Interviewer: How does a binder grip a patch where oily helical side chains lie among charged ones? That is the problem posed by this site on a response regulator receiver domain-containing protein from Thalassobaculum.

The target sequence is: MTKICLVEDDPDLRENLAVVLGRADYDVRTASNGVHAIPMLLDWRPDMVVCDMLMPDGEGFEVLRSVQSTLPDTSFVMMSGAIGEVADVLEAARLLGADAILRKPFTPDELLETLARLRNQARTAVNVSAT

The starting nanobody is: EVQLVESGGGLVQAGGSLRLSCAASGSISNAFLAGWYRQAPGKQRVVVASITSGGFTGYSNSVKGRFTISRDNAKNTVYLQMNSLKPEDTAVYYCWLYFSVESHYWGQGTQVTVSS

The two are predicted to dock like this:
């Protein structure tokens, strides 16, 4: 099944999102910070990463950097909790290679729709390459 | 509070180069992001380049391969090297620093005009 690394420092949100993803038949592993996430990414090589932007010391961008440099086939979804003033940060995250942004608060359906879209895009790219 | 002053704009022929500088009045070492945005006449301001505190860079498709963002934390300065300039690059260019939701700053902008 599609492997997802979920990086979120809020333990309640992390657990709730992991349940949502597990019920949708994703293979989910979680990390509470970038220090734990980055080794997991390198070893487990997930298909997708869902990562909180607003972790301390810009850790969300360091996770993104690791994915961009070592996991070219992995899709990256950045979660954002700030409203309004975060628009400029979201634009910067897209330039750094984030494939999608989820603005908090979001519903379980919004999360799952975003992941399904990215999974379909990855399948289309693989099929073209295989021909 | 940090003040940002852009410099290096001006009039240049298509195909030419400019280097923009953004001098900060205080330390930029703790800025998680820095970026260059531009606003063409009648259009919204959009990001063209960004750089993290760790030196990870990103570029819009319209400038990728032509523009290079860099930062010098010792000089509290962010740069944008602009090569192979096109008339479509004509805009006011703004420097931006992000420390947190409550602590992010814009410069006043510098005009770049590219003649055909």
């Amino acid at each position: 099944m599609t492997k997802i690394c979920l990086v979120e420092d809020d333990p309640d949100l992390r657990e709730n999102l992991a349940v949502v993803l597990g019920r949708a038949d994703y293979d989910v592993r979680t990390a509470s910070n970038g220090v734990h996430a980055i080794p997991m990414l390198l070893d487990w090589r997930p298909d997708m990463v869902v990562c909180d932007m607003l972790m301390p010391d810009g850790e969300g961008f360091e996770v993104l950097r690791s994915v961009q440099s070592t996991l070219p086939d992995t899709s990256f979804v950045m979660m954002s909790g700030a409203i309004g003033e975060v628009a400029d940060v979201l634009e910067a995250a897209r330039l750094l290679g984030a494939d999608a942004i989820l603005r908090k608060p979001f519903t379980p359906d919004e999360l799952l729709e975003t992941l399904a879209r990215l999974r379909n895009q990855a399948r289309t790219a693989v099929n073209v390459s295989a021909t | 509070e940090v003040q940002l002053v852009e410099s290096g704009g001006g009039l240049v022929q298509a195909g030419g180069s400019l280097r923009l500088s953004c001098a900060a009045s205080g330390s930029i070492s703790n800025a998680f992001l820095a970026g260059w945005y531009r606003q063409a006449p009648g259009k919204q301001r959009v990001v063209v380049a960004s750089i993290t505190s760790g030196g990870f860079t990103g570029y819009s498709n319209s400038v990728k391969g032509r523009f290079t963002i860099s930062r010098d934390n010792a000089k509290n300065t962010v740069y944008l090297q602009m090569n192979s300039l096109k008339p479509e690059d004509t805009a006011v260019y703004y420097c931006w620093l992000y420390f947190s939701v409550e602590s992010h700053y814009w410069g006043q902008g510098t005009q770049v005009t590219v003649s055909s």

Designer: It has to cover nonpolar surface without stranding charges away from water. All structures here are computer models, and every effect on binding is predicted from them, not measured. Numbering runs sequentially along each chain, not by an antibody scheme.

Interviewer: Each step makes a substitution in the running best. True or false: S50K, in CDR2, would boost the binder's affinity.

Designer: False; predicted affinity falls sharply. The binder's Ser50 rests against the target's Ala92, and with lysine the model finds no convincing way to dock. A long, charged side chain probably cannot fit against this nonpolar stretch of helix.

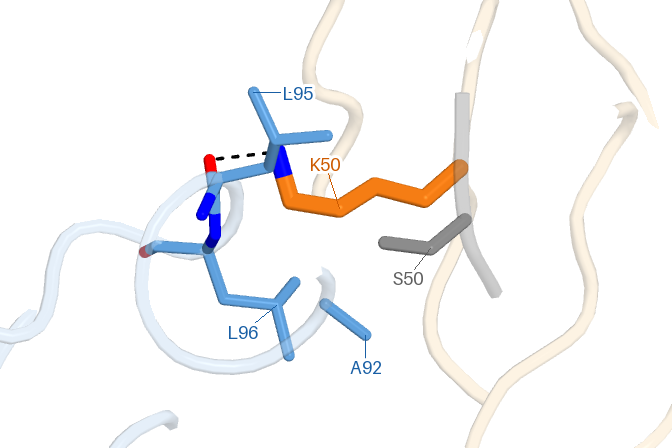
S50K beside target Ala92, Leu95 and Leu96, with the old side chain gray, the new one orange and target residues blue. Only one of the repeated predictions is pictured each time, with dashes for its possible hydrogen bonds; the text goes by what most predictions agree on, which may be fewer bonds.

Interviewer: Would S50A strengthen the grip?

Designer: Yes, it strengthens modelled binding and becomes the running best. Where serine leaned on the target's Ala92, alanine just brushes Ala92, Leu95 and Leu96. With contact so light, the gain may come from no longer burying a hydroxyl among hydrocarbon groups.

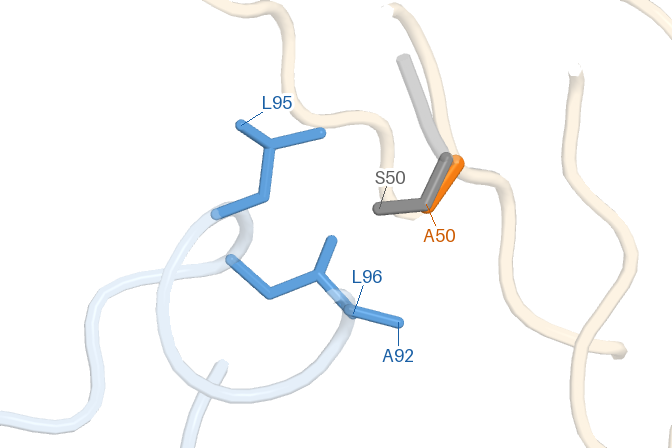
S50A with target Ala92, Leu95 and Leu96.

Interviewer: After A50F, does the nanobody bind more or less avidly?

Designer: Far less avidly, the prediction says. Alanine's light touch on the helix gives way to a complex that cannot be placed reliably. Phenylalanine is nonpolar too, so together with the lysine result this suggests a tight limit on size.

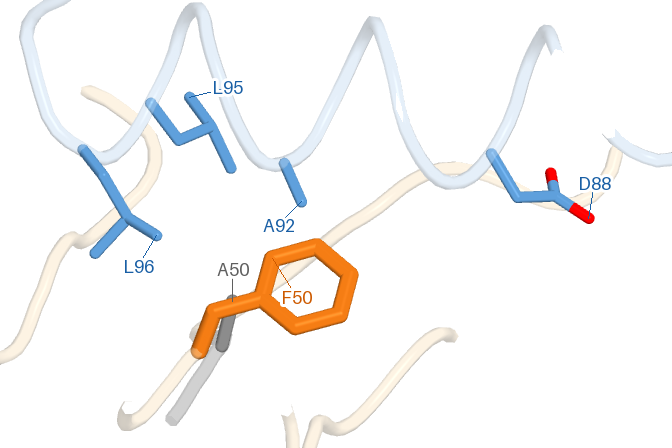
A50F with target Asp88, Ala92, Leu95 and Leu96.

Interviewer: Is T52S, also in CDR2, tolerated without loss of affinity?

Designer: No, predicted affinity is lost. The binder's Thr52 lies against the target's Phe61 and Leu96, while serine keeps only Phe61. Threonine's extra methyl group apparently bridges the gap to the leucine.

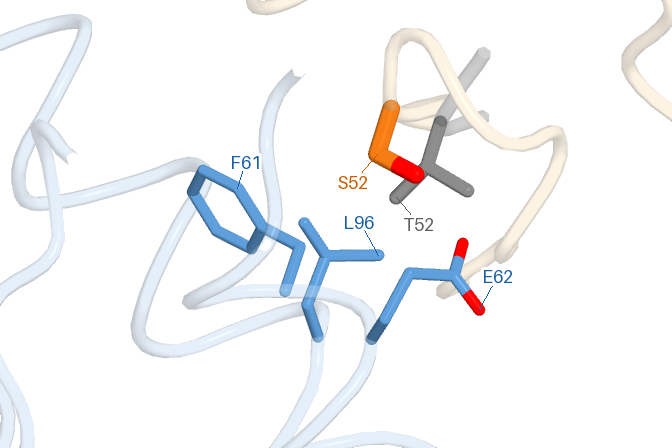
T52S with target Phe61, Glu62 and Leu96.

Interviewer: True or false: G58M, further along CDR2, would raise affinity.

Designer: False; computed affinity drops steeply. The binder's Gly58 skims the target's Leu95 and Leu96, and the methionine variant has no dependable binding mode. Methionine normally suits leucines, so lack of room is the likely trouble.

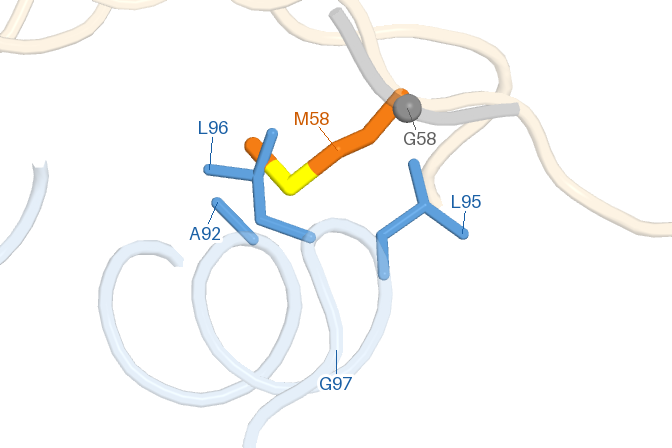
G58M laid onto the earlier design's pose, with target Ala92, Leu95, Leu96 and Gly97.

Interviewer: Would T57N, next door, tighten the hold?

Designer: No, predicted binding stays roughly where it was, so threonine remains. Both side chains only graze the target's Leu96, suggesting a peripheral position. The binder's Thr52 loses its contact with that leucine, at no evident cost here.

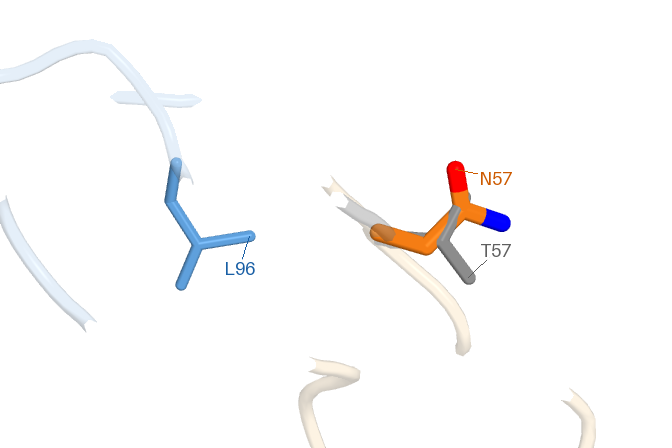
T57N with target Leu96.

Interviewer: After G58W, is binding more or less avid?

Designer: Much less avid, according to the model. Glycine's close approach to the target's Leu95 and Leu96 is replaced by an uncertain docking, as with methionine. Both results fit a backbone passing too near the helix for a large side chain.

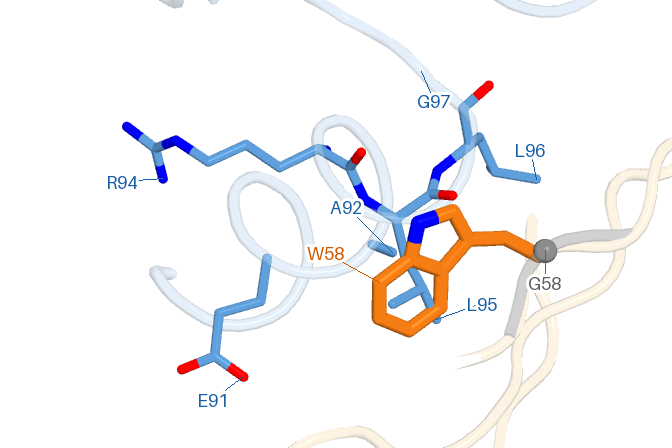
G58W laid onto the earlier design's pose, with target residues including Ala92, Leu95 and Leu96.

Interviewer: Is F56E, in CDR2, tolerated?

Designer: No, it costs predicted affinity. The binder's Phe56 nestles against the target's Leu64, Arg65, Gln68 and Leu96. Glutamate keeps only Arg65, with no salt bridge despite the opposite charges, and the binder's Thr52 slips off the target's Phe61. Binder Leu33 and Ala50 gain contact with target Leu96, and binder Trp96 with target Ala92, but that seemingly cannot replace the ring's broad coverage.

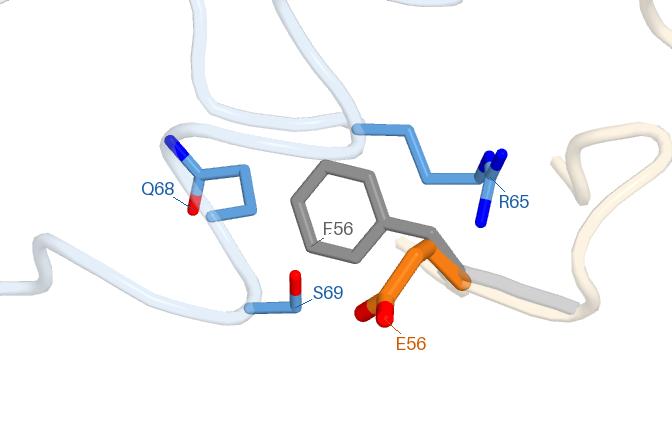
F56E with the old binder laid onto the new pose, showing target Arg65, Gln68 and Ser69.

Interviewer: True or false: Y59M, at the end of CDR2, would boost affinity.

Designer: False; expected affinity stays level, and tyrosine is kept. Either residue makes only glancing contact with the target's Leu95, so the aromatic ring seems to add little.

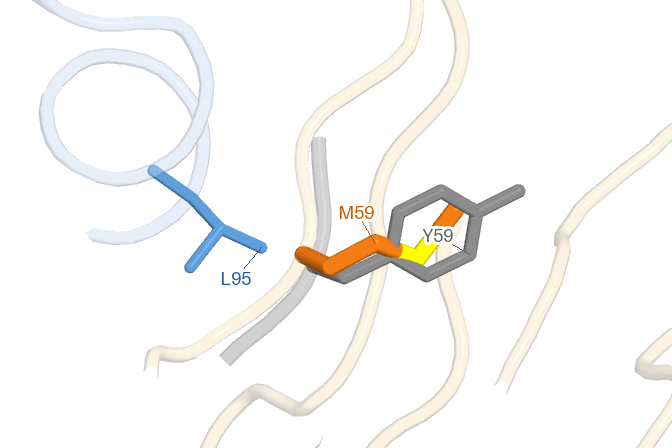
Y59M with target Leu95.

Interviewer: Would G54P, in the CDR2 turn, strengthen the grip?

Designer: No, it weakens the modelled grip. In the running best, the binder's Gly54 lightly meets the target's Glu62 and Arg65; proline reaches only Glu62. Proline also restricts the backbone and lacks an amide hydrogen, which may distort a turn suited to glycine.

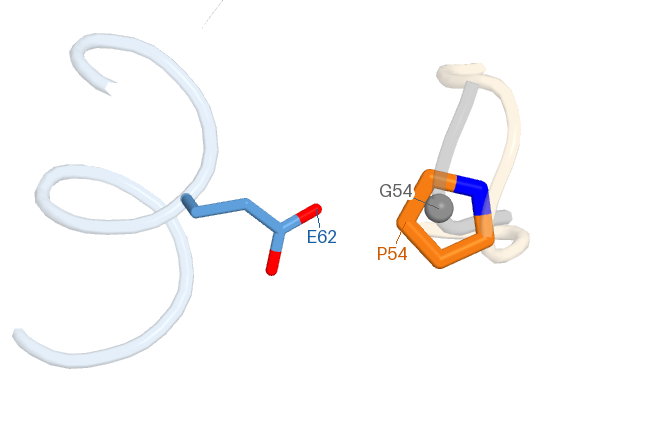
G54P with target Glu62.

Interviewer: Over in CDR1, does L33Y make binding more or less avid?

Designer: Far less avid, by prediction. The binder's Leu33 sits against the target's Phe61, whereas tyrosine yields no trustworthy complex. Its rigid ring may crowd the spot, or its hydroxyl may be buried without a partner; this variant cannot separate the two.

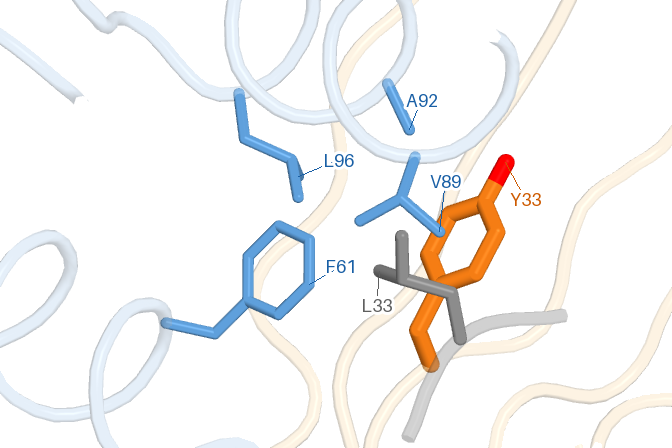
L33Y with target Phe61, Val89, Ala92 and Leu96.

Interviewer: Is Y59P tolerated without loss of affinity?

Designer: No, computed affinity declines. Proline brushes the target's Leu95 just as tyrosine does, so the contacts don't explain it. Since methionine is accepted here, I would infer that proline disturbs the binder's own strand.

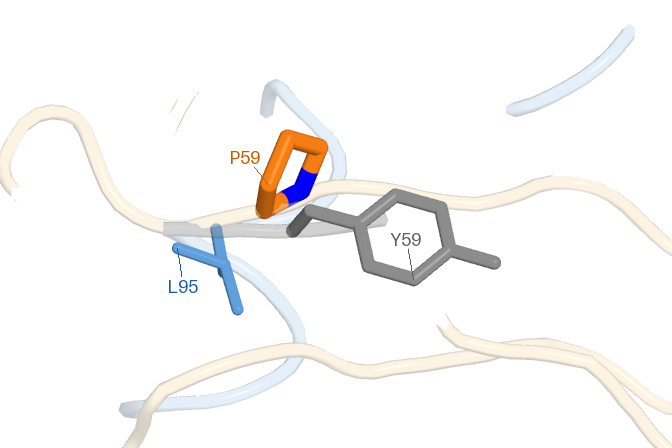
Y59P with target Leu95.

Interviewer: True or false: S53R, in CDR2, would increase affinity.

Designer: True, predicted affinity goes up, and this becomes the running best. The binder's Ser53 has no lasting contact, but arginine reaches the target's loop residue Glu59 and forms a salt bridge. Nearby, the backbone of binder Gly54 hydrogen-bonds to target Arg65, binder Ala50 settles against target Leu96, and binder Phe32 trades target Asp57 for Leu54. The charge pair plausibly helps seat the whole loop.

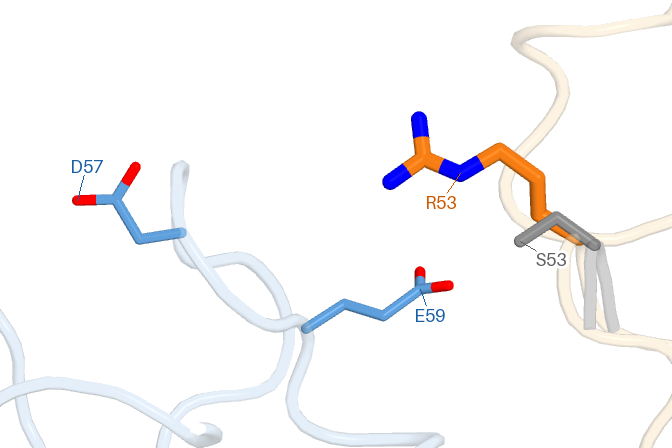
S53R with target Asp57 and Glu59.

Interviewer: Would Y98F, in CDR3, strengthen the hold?

Designer: No, the predicted hold weakens. The binder's Tyr98 hydrogen-bonds to the target's Glu85 and lies against both it and Val89. Phenylalanine keeps Val89 and picks up Ile83, but loses Glu85. Binder Phe32 also returns from target Leu54 to Asp57, and binder Ala50 eases off target Leu96. The hydroxyl appears to anchor this arrangement.

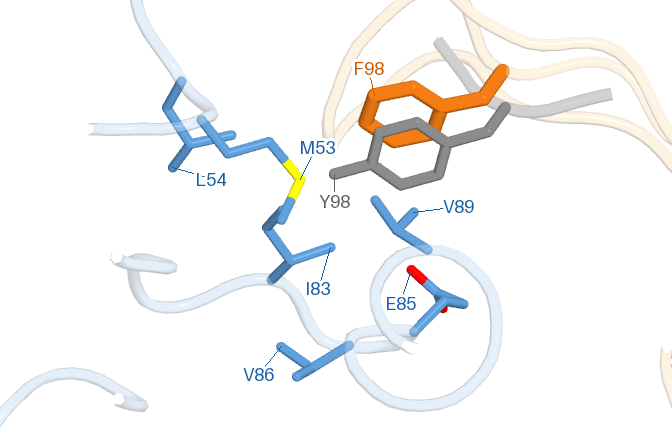
Y98F with target residues including Ile83, Glu85 and Val89.

Interviewer: After W96Y, also in CDR3, is binding more or less avid?

Designer: Less avid, the model suggests. Tryptophan and tyrosine both press against the target's Asp88 and Val89, and the binder's Leu33 even gains contact with target Ala92. The contacts leave the loss unexplained, though tryptophan's larger ring may fill the space better.

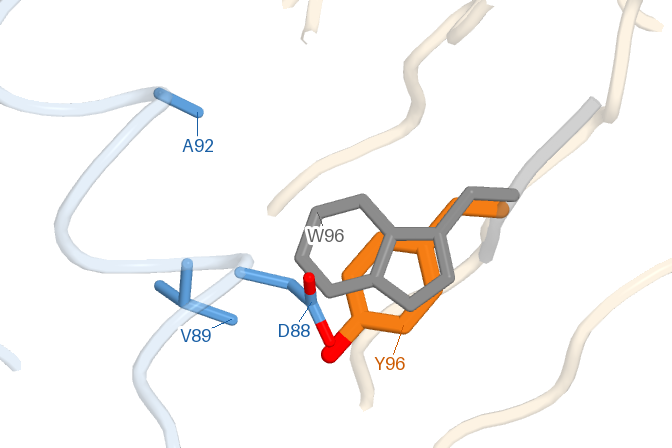
W96Y with target Asp88, Val89 and Ala92.

Interviewer: Is T57I tolerated?

Designer: Yes, with predicted affinity about unchanged, so threonine stays. Isoleucine, like threonine and asparagine, only grazes the target's Leu96. The binder's framework Val47 gains a backbone hydrogen bond with target Glu91, while binder Ala50 loosens from target Leu96.

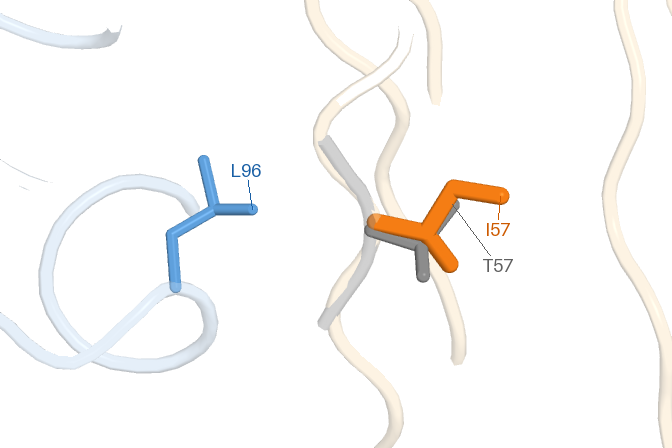
T57I with target Leu96.

Interviewer: Which design comes out best overall?

Designer: The one carrying S50A and S53R. It is predicted to bind far better than the start, with a confidently modelled interface.

Its sequence is: EVQLVESGGGLVQAGGSLRLSCAASGSISNAFLAGWYRQAPGKQRVVVAAITRGGFTGYSNSVKGRFTISRDNAKNTVYLQMNSLKPEDTAVYYCWLYFSVESHYWGQGTQVTVSS

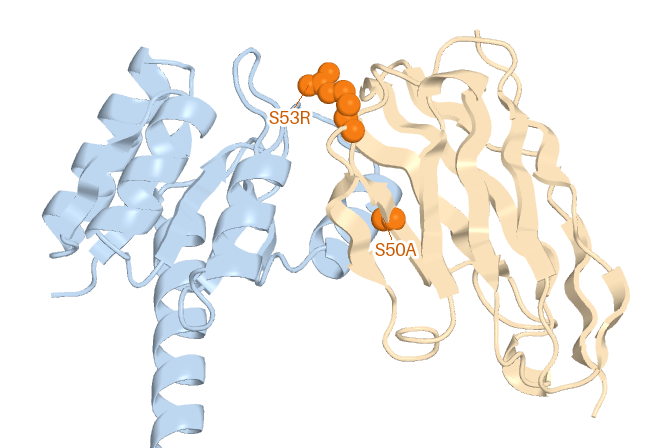
The whole final complex, with the target pale blue, the binder pale orange and the side chains changed by S50A and S53R as orange spheres.

Interviewer: So what does this target want from a binder?

Designer: The predictions favor a close nonpolar fit on its helices. Around target Phe61 and Leu96, that means binder Leu33, the methyl-bearing Thr52 and the aromatic Phe56, with small residues, Ala50 and Gly58, where space looks tight. Against target Asp88 and Val89, they prefer the binder's broad Trp96; framework Tyr37 and Trp106 also meet that aspartate, though neither is varied here.

At the target's acidic loops, they favor specific polar partners: binder Arg53 for Glu59, and the hydroxyl of binder Tyr98 for Glu85. Binder positions 57 and 59 look more forgiving. They disfavor bulk at binder positions 50 and 58, tyrosine at 33, glutamate in place of the ring at 56, and proline at 54 or 59.